Our target is an acyltransferase from Roseobacteraceae, possibly one domain of the full protein, and the binder is a nanobody, numbered here straight along its chain rather than by an antibody scheme.

Target sequence: MKATNGGCVALGQRTVIDRHATLIAKYGDLSIGPDGYVGHGCTIIARQSIRIGADCLIAEYVTIRDQNHDYKSGRPTRKQGFVCADIAIGDNVWIGAKATILPGVTIGDNAVIAANAVVTGDVAANTVVGGVPARVLKTAP

Starting nanobody: QVQLVESGGGLVQAGGSLRLSCAASGFTFDISLMAWYRQAPGKEREWVAAIAGSSGYTKYADSVKGRFTISRDNAKNTVYLQMNSLKPEDTAVYYCYVIYDGSYWGQGTQVTVSA

Here is the predicted structure of the unmutated complex.
Amino acid sequence: MKATNGGCVALGQRTVIDRHATLIAKYGDLSIGPDGYVGHGCTIIARQSIRIGADCLIAEYVTIRDQNHDYKSGRPTRKQGFVCADIAIGDNVWIGAKATILPGVTIGDNAVIAANAVVTGDVAANTVVGGVPARVLKTAP
Amino acid sequence: QVQLVESGGGLVQAGGSLRLSCAASGFTFDISLMAWYRQAPGKEREWVAAIAGSSGYTKYADSVKGRFTISRDNAKNTVYLQMNSLKPEDTAVYYCYVIYDGSYWGQGTQVTVSA
């Protein structure tokens, strides 16, 4: 767990972070509510804002980043800045192994993200999404 | 192809115990987060317990804490639910569940707890 350049990492009570998970806040804030689980090998890196609610179960090797390089024609990528968009994840969300959550995504309460999904857009509460890019599979029970 | 097959349900008197099993195949079991859900007649399906793949971290719904124990055997690709101190309110169909490349459910096993 690492906060740099004015960033903050806040974890709610009883939330468990498994071994080899990387939680970093650079310039921005990362918060995870109480009673959650962050699985082995996860990468959660906030440059602006990542908020994760209570009771969330994040399985192994999940990637959550609120930044991308600002891709402009005619300039080397390493010399360009970052484009950030906040990520907001509600309460009681399950995120399956190896899923990727892209910048700017909002995930509603009780949603389920299938393993290996790439979530490029908002996910409504109480829905199950999967695939690349993620699409609604069925409404969660 | 993902398959989940539950077994071990049955009829038991209140205060008794049952052990459910869920045999799993067709996915990377040892890193997958597994869960049990249940559905009583006329009610919505509800989460009961979850177990992490690598760490063995467990989490329980408040209604079953201290009475139920979820466990896994990665060598046998099997998840268990040990249910102790059973109450009539635990009567339901119990489902094994995994998130892999989609949401997968077993067929369910009936648990009936008589007063």
């Amino acid at each position: 767990m690492k906060a740099t350049n004015g960033g903050c990492v806040a974890l709610g009570q009883r939330t468990v972070i498994d071994r080899h998970a990387t939680l970093i806040a650079k310039y921005g804030d990362l918060s995870i509510g109480p009673d959650g689980y962050v699985g082995h090998g996860c990468t959660i890196i906030a440059r602006q804002s990542i908020r994760i609610g209570a009771d969330c179960l994040i399985a192994e090797y999940v990637t959550i980043r609120d930044q991308n390089h600002d891709y402009k024609s005619g300039r080397p990528t390493r010399k360009q800045g970052f484009v950030c968009a906040d990520i907001a994840i509600g309460d009681n969300v399950w995120i399956g192994a190896k899923a990727t959550i892209l910048p700017g995504v909002t995930i509603g309460d009780n949603a389920v993200i299938a393993a290996n999904a790439v979530v490029t857009g908002d996910v409504a509460a109480n829905t199950v999404v999967g695939g690349v890019p993620a699409r609604v599979l069925k409404t969660a029970p | 192809q993902v398959q989940l097959v539950e077994s071990g349900g049955g009829l038991v008197q209140a205060g008794g115990s049952l052990r459910l099993s869920c045999a799993a195949s067709g996915f990377t079991f040892d890193i997958s987060l597994m869960a049990w859900y249940r559905q009583a007649p006329g009610k919505e399906r509800e989460w009961v317990a979850a177990i992490a793949g690598s760490s063995g971290y467990t989490k329980y719904a408040d209604s079953v804490k201290g009475r139920f124990t979820i466990s896994r055997d990665n060598a046998k690709n099997t998840v268990y639910l040990q249910m102790n101190s059973l109450k009539p309110e635990d009567t339901a169909v119990y489902y094994c569940y995994v998130i892999y490349d989609g949401s997968y459910w077993g067929q369910g096993t009936q648990v009936t707890v008589s007063a």

Everything that follows, structures and binding outcomes alike, was computed from modelled interfaces, and nothing was measured.

The first step was D101G, a swap in the third CDR loop that trades a charged side chain for none at all. In the starting model the nanobody had no dependable placement on the target, so we can't say what D101 touched. Looking at D101G, the predicted binding verdict was unfavorable, and the template stayed as it was. The new model was no better settled, so the contacts can't tell us why. Glycine does make a loop more flexible, which may have played a part.

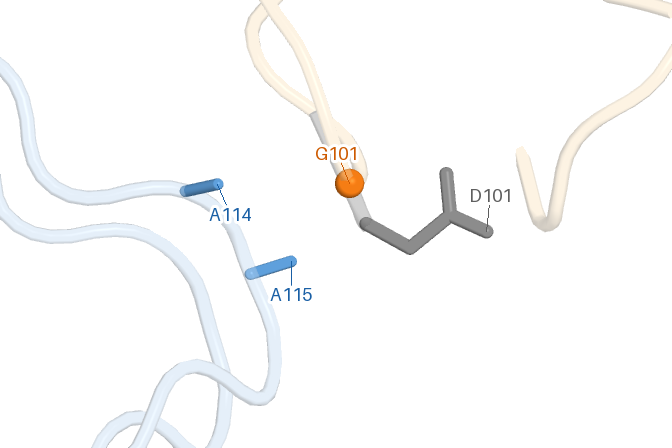
Close-up of D101G, with the old side chain in gray, the new one in orange, and target residues A114 and A115 in blue. Only one of the repeated predictions is pictured each time, with dashes for its possible hydrogen bonds; the description keeps to bonds found in a majority of the models.

Next came Y57N, in the second CDR loop: a large aromatic ring out, a small polar amide in. Again, there was no reliable view of what Y57 had been touching. Y57N seemed to diminish affinity, by the model's estimate, so the tyrosine stayed. N57 had no trustworthy contacts either. Losing a broad aromatic surface is a plausible reason, but at this point only a guess.

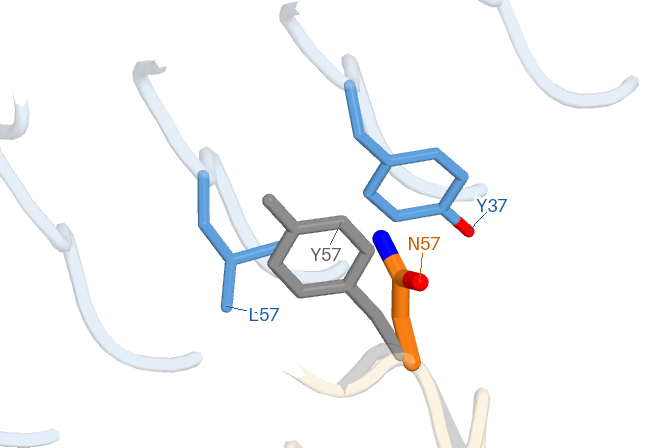
Close-up of Y57N, the old binder laid onto the new pose, with target residues Y37 and L57.

The third step stayed in that loop with S55E, a small neutral side chain exchanged for a longer, acidic one. S55 had no dependable contacts to report. The complex between the target and the S55E variant was predicted to bind more tightly than the template, so E55 was carried forward. In the new model E55 just grazed the target's D18. That is acid near acid, which shouldn't help in itself, so the contacts don't explain the gain.

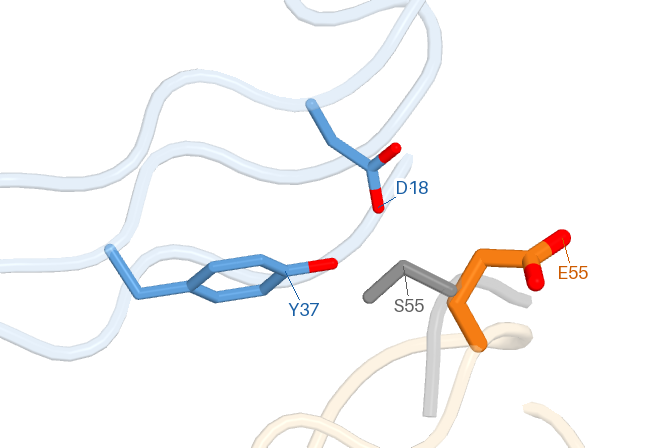
Close-up of S55E, with target residues D18 and Y37.

On that new template, the fourth step made two swaps together, Y57V + S103F. By now the model showed Y57 lying against the target's V16, Y37 and L57, while S103, in the third CDR loop, lightly met V128 and K138. The pair made predicted binding much weaker, and neither swap was kept. The model no longer gave a dependable placement for V57 or F103. Valine offers far less surface than tyrosine, which may have mattered, but the two changes came together and the blame can't be divided.

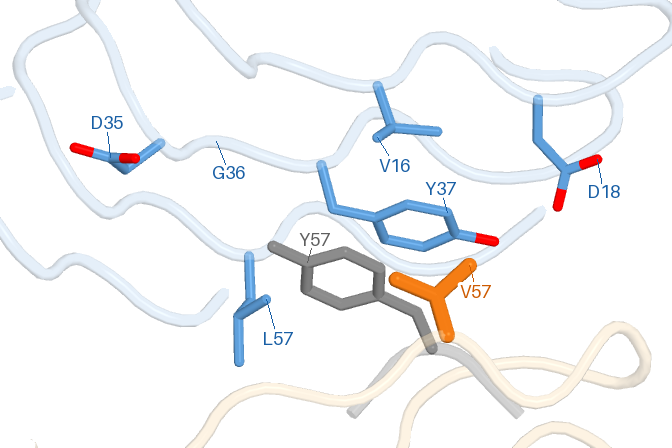
Close-up of Y57V, with target residues V16, D18, D35, G36, Y37 and L57.

Step five was G102D, also in the third CDR loop. G102 had only light contact with the target's A114 and L137. Looking at G102D, the predicted verdict was strongly favorable, and D102 joined the template. The new side chain rested against L137 and formed a salt bridge with K138, while the backbone of neighboring S103 picked up a hydrogen bond to K138. The likely reason is simple: a negative charge was placed beside a positive one.

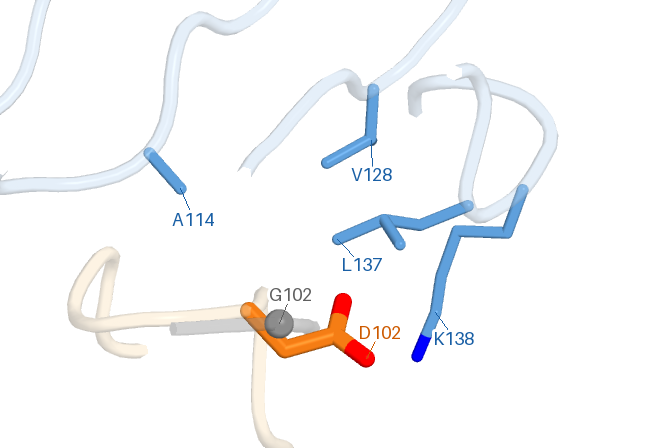
Close-up of G102D, with target residues A114, V128, L137 and K138.

Then I99T, in the same loop. I99 was packed against W94, V112 and A114 of the target, a greasy neighborhood. I99T seemed to diminish affinity sharply, as predicted, and the isoleucine stayed. T99 did find a hydrogen bond to the backbone of A97, and it touched G96, A97 and A115, but the whole binder shifted. Among the contacts lost were those of the binder's W47 with W94 and its Y37 with P141. Threonine is smaller and more polar than isoleucine, so it probably suits this spot less well.

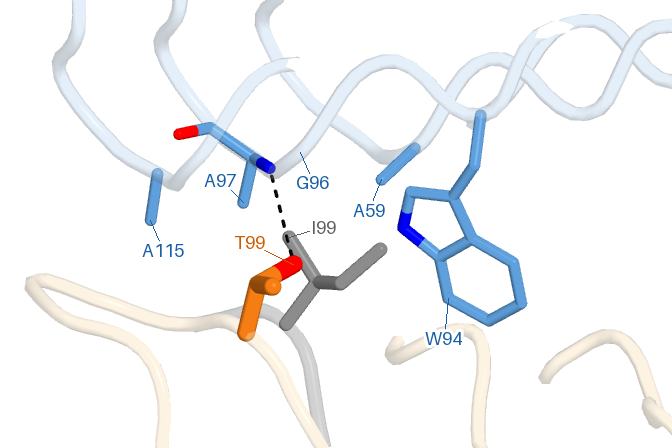
Close-up of I99T, the old binder laid onto the new pose, with target residues A59, W94, G96, A97 and A115.

The seventh step tried the same position again, with I99A. The template still had I99 against W94, V112 and A114. The complex between the target and the I99A variant was predicted to bind less tightly than the template, a plain drop, and I99 was retained. The pose changed, and A99 made only slight contact with A114, V128 and L137. Alanine is nonpolar, so polarity isn't the issue here; the missing bulk probably is.

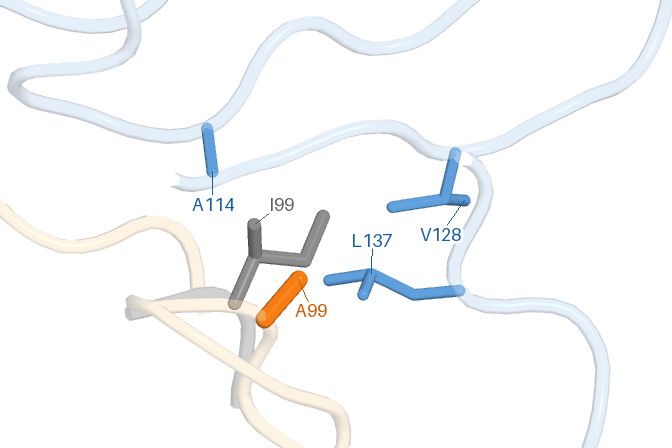
Close-up of I99A, the old binder laid onto the new pose, with target residues A114, V128 and L137.

Step eight went back to the second CDR loop with E55D, which keeps the acid but shortens the side chain. In the current template, E55 lightly touched the target's R19. E55D made predicted binding much weaker, so E55 remained. D55 sat near D18, like charge facing like charge, and elsewhere Y57 lost L57 and I99 lost W94. The shorter reach may matter, but both residues carry the same charge, and the contacts don't really account for so large a fall.

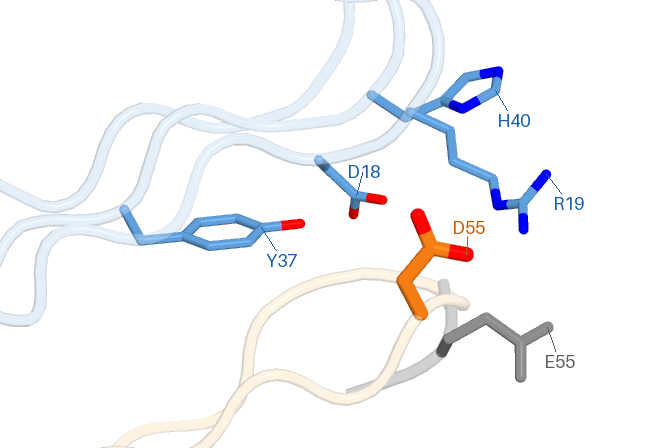
Close-up of E55D, with target residues D18, R19, Y37 and H40.

The ninth step was Y97S, at the start of the third CDR loop. Y97 lay against the target's W94 and P141. Looking at Y97S, the predicted verdict was strongly unfavorable, and the tyrosine stayed. S97 had no lasting contact with the target, the binder shifted, and its L33 and A35 both came away from W94. Serine has neither the size nor the aromatic ring to cover W94 and P141, which probably explains much of the loss.

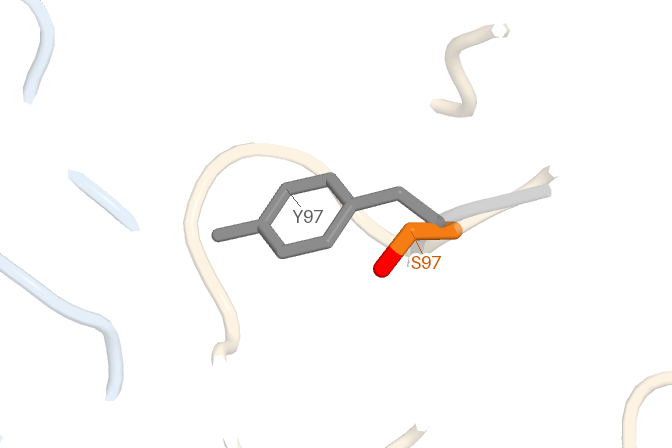
Close-up of Y97S, the old binder laid onto the new pose, with no target residue close enough to be drawn.

Step ten was K59H, just beyond the second CDR loop's tip. K59 made a salt bridge with the target's D55, and its side chain also hydrogen-bonded to the backbone of D35 and D55. K59H seemed to diminish affinity greatly, by prediction, and K59 was kept. H59 held on to a hydrogen bond with D55, but the salt bridge was gone. Histidine is often uncharged near neutral pH, so it's likely a weaker partner for an acid than lysine.

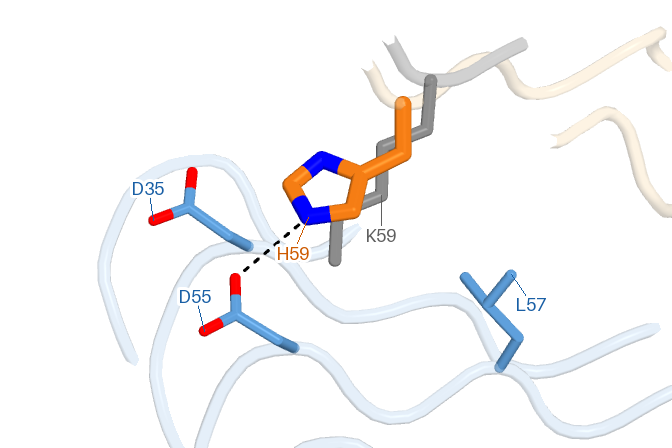
Close-up of K59H, with target residues D35, D55 and L57.

Step eleven combined Y97Q + I99L. In the template, Y97 covered W94 and P141, and I99 met W94, V112 and A114. The complex between the target and this double variant was predicted to bind far less tightly than the template, and both original residues stayed. Q97 found no stable contact; L99 reached L57 and W94 in a shifted pose. Glutamine lacks tyrosine's aromatic face, a likely handicap, but we can't tell how much of the fall belongs to leucine.

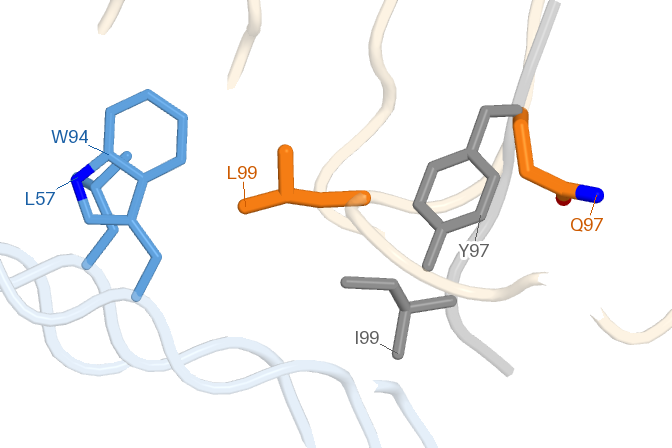
Close-up of Y97Q + I99L, the old binder laid onto the new pose, with target residues L57 and W94.

Next, S103K. S103 was giving a hydrogen bond from its backbone to the target's K138. S103K made predicted binding much weaker, and S103 stayed. The placement of K103 was too uncertain to read contacts from. One plausible reason is repulsion, since the swap brings a second positive charge toward K138.

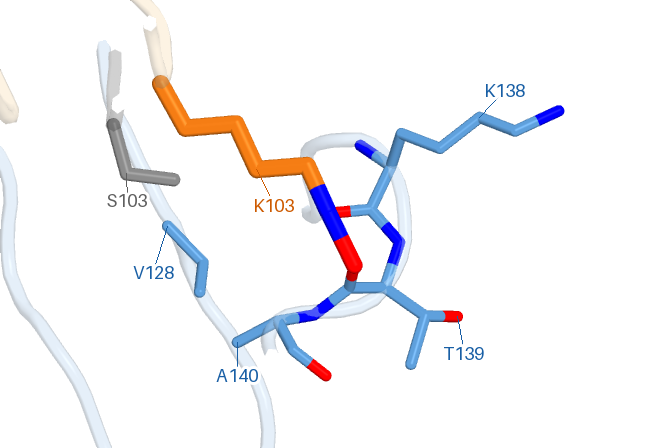
Close-up of S103K, with target residues V128, K138, T139 and A140.

Step thirteen was another pair, L33M + D102Y. L33, in the first CDR loop, packed against L57 and W94, while D102 held its salt bridge with K138 and touched L137. Looking at L33M + D102Y, the predicted verdict was strongly unfavorable, and the template kept both L33 and D102. Neither new residue had a dependable placement. Tyrosine can't replace aspartate's charge, so losing the salt bridge probably hurt, though the share due to methionine is unknown.

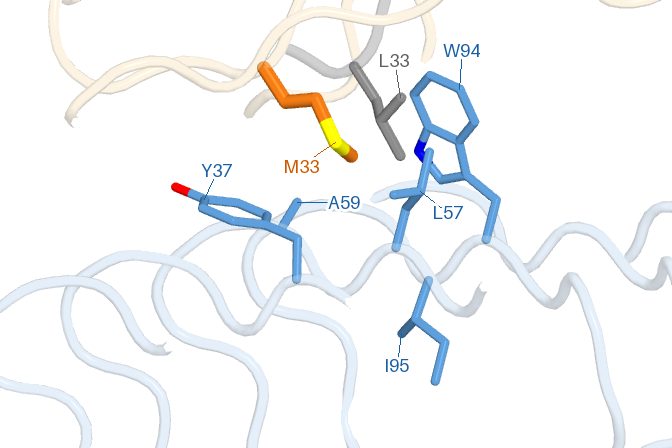
Close-up of L33M, with target residues Y37, L57, A59, W94 and I95.

Step fourteen revisited that first-loop position alone, with L33I. As before, L33 lay on L57 and W94. L33I seemed to enhance affinity, according to the model, and I33 went into the template. It kept both contacts and added A59. Leucine and isoleucine are equally greasy and the same size, so the branched shape may simply fit better here.

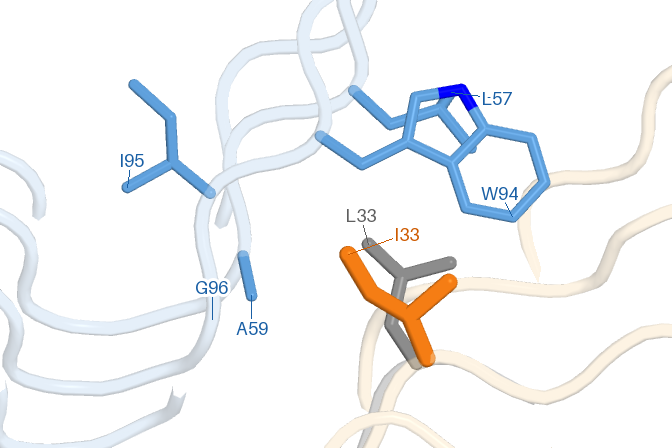
Close-up of L33I, with target residues L57, A59, W94, I95 and G96.

The fifteenth step was Y57L. Y57 was still packed on V16, Y37 and L57. The complex between the target and the Y57L variant was predicted to bind far less tightly than the template, so Y57 remained. L57 of the binder, not to be confused with the target's own L57, had no dependable placement. Leucine is greasy but has no ring, which suggests that grease alone isn't enough here.

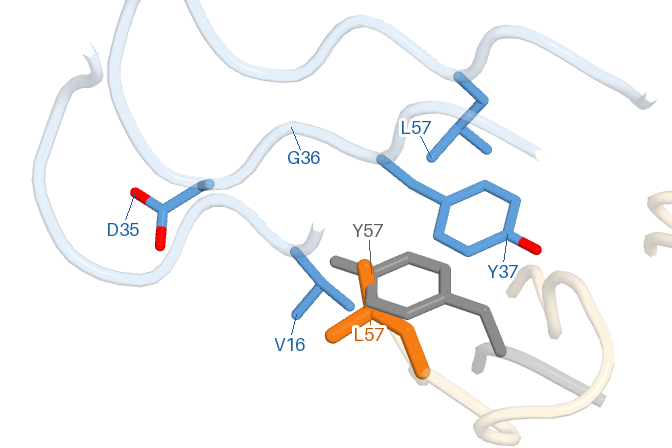
Close-up of Y57L, with target residues V16, D35, G36, Y37 and L57.

The sixteenth step joined Y100W + S103V, both in the third CDR loop. Y100 shared a backbone-to-backbone hydrogen bond with the target's A115, and S103 used its backbone to bond K138. Together, Y100W + S103V made predicted binding stronger, and both were carried forward. W100 kept the backbone bond and now also packed on A115; V103 lay against V128 and K138. Extra nonpolar surface is the likely reason, but the gain belongs to the pair.

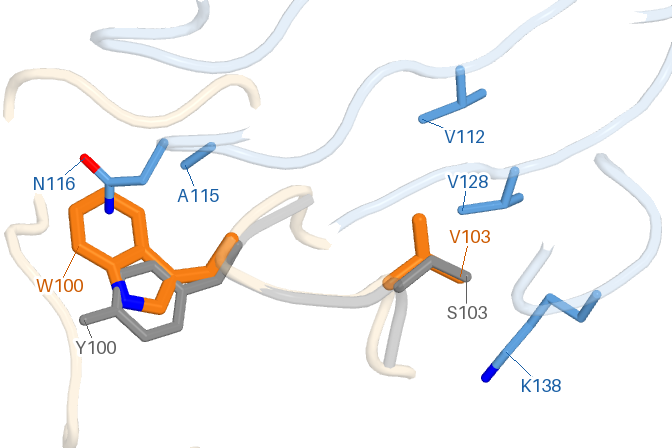
Close-up of Y100W + S103V, with target residues V112, A115, N116, V128 and K138.

That was the last step, and its product is the best design overall, predicted to bind far better than the start. It carries S55E, G102D, L33I, Y100W and S103V.

Final nanobody: QVQLVESGGGLVQAGGSLRLSCAASGFTFDISIMAWYRQAPGKEREWVAAIAGSEGYTKYADSVKGRFTISRDNAKNTVYLQMNSLKPEDTAVYYCYVIWDDVYWGQGTQVTVSA

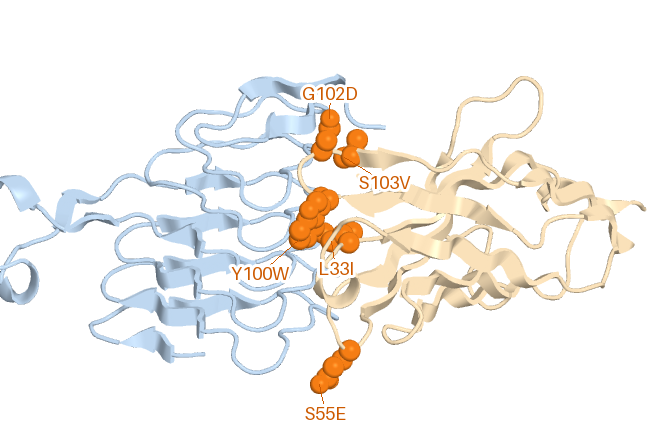
The whole final complex, target in pale blue and binder in pale orange, with the side chains that differ from the start as orange spheres.

So what does this target want from a binder? The predictions favor covering W94 with nonpolar and aromatic side chains. Y97 and I99 do that from the third loop and I33 from the first, helped by A35, W47 and A50. At 97, keep the aromatic ring: serine failed alone, and glutamine failed in company. At 99, keep isoleucine's bulk, since alanine and threonine both lost ground; leucine was never tested by itself. At 33, isoleucine beat leucine, while methionine remains unsettled.

Position 57 wants tyrosine, against V16, Y37 and L57. Asparagine and leucine each did worse, and valine did too in a pair. Charges should be matched: K59 with the target's D55, D102 with its K138. Avoid putting a positive charge at 103, where valine looks promising, though only alongside W100. And at 55 the predictions favor glutamate over serine or aspartate, but with D18 so close, that's a preference to note rather than one we can explain.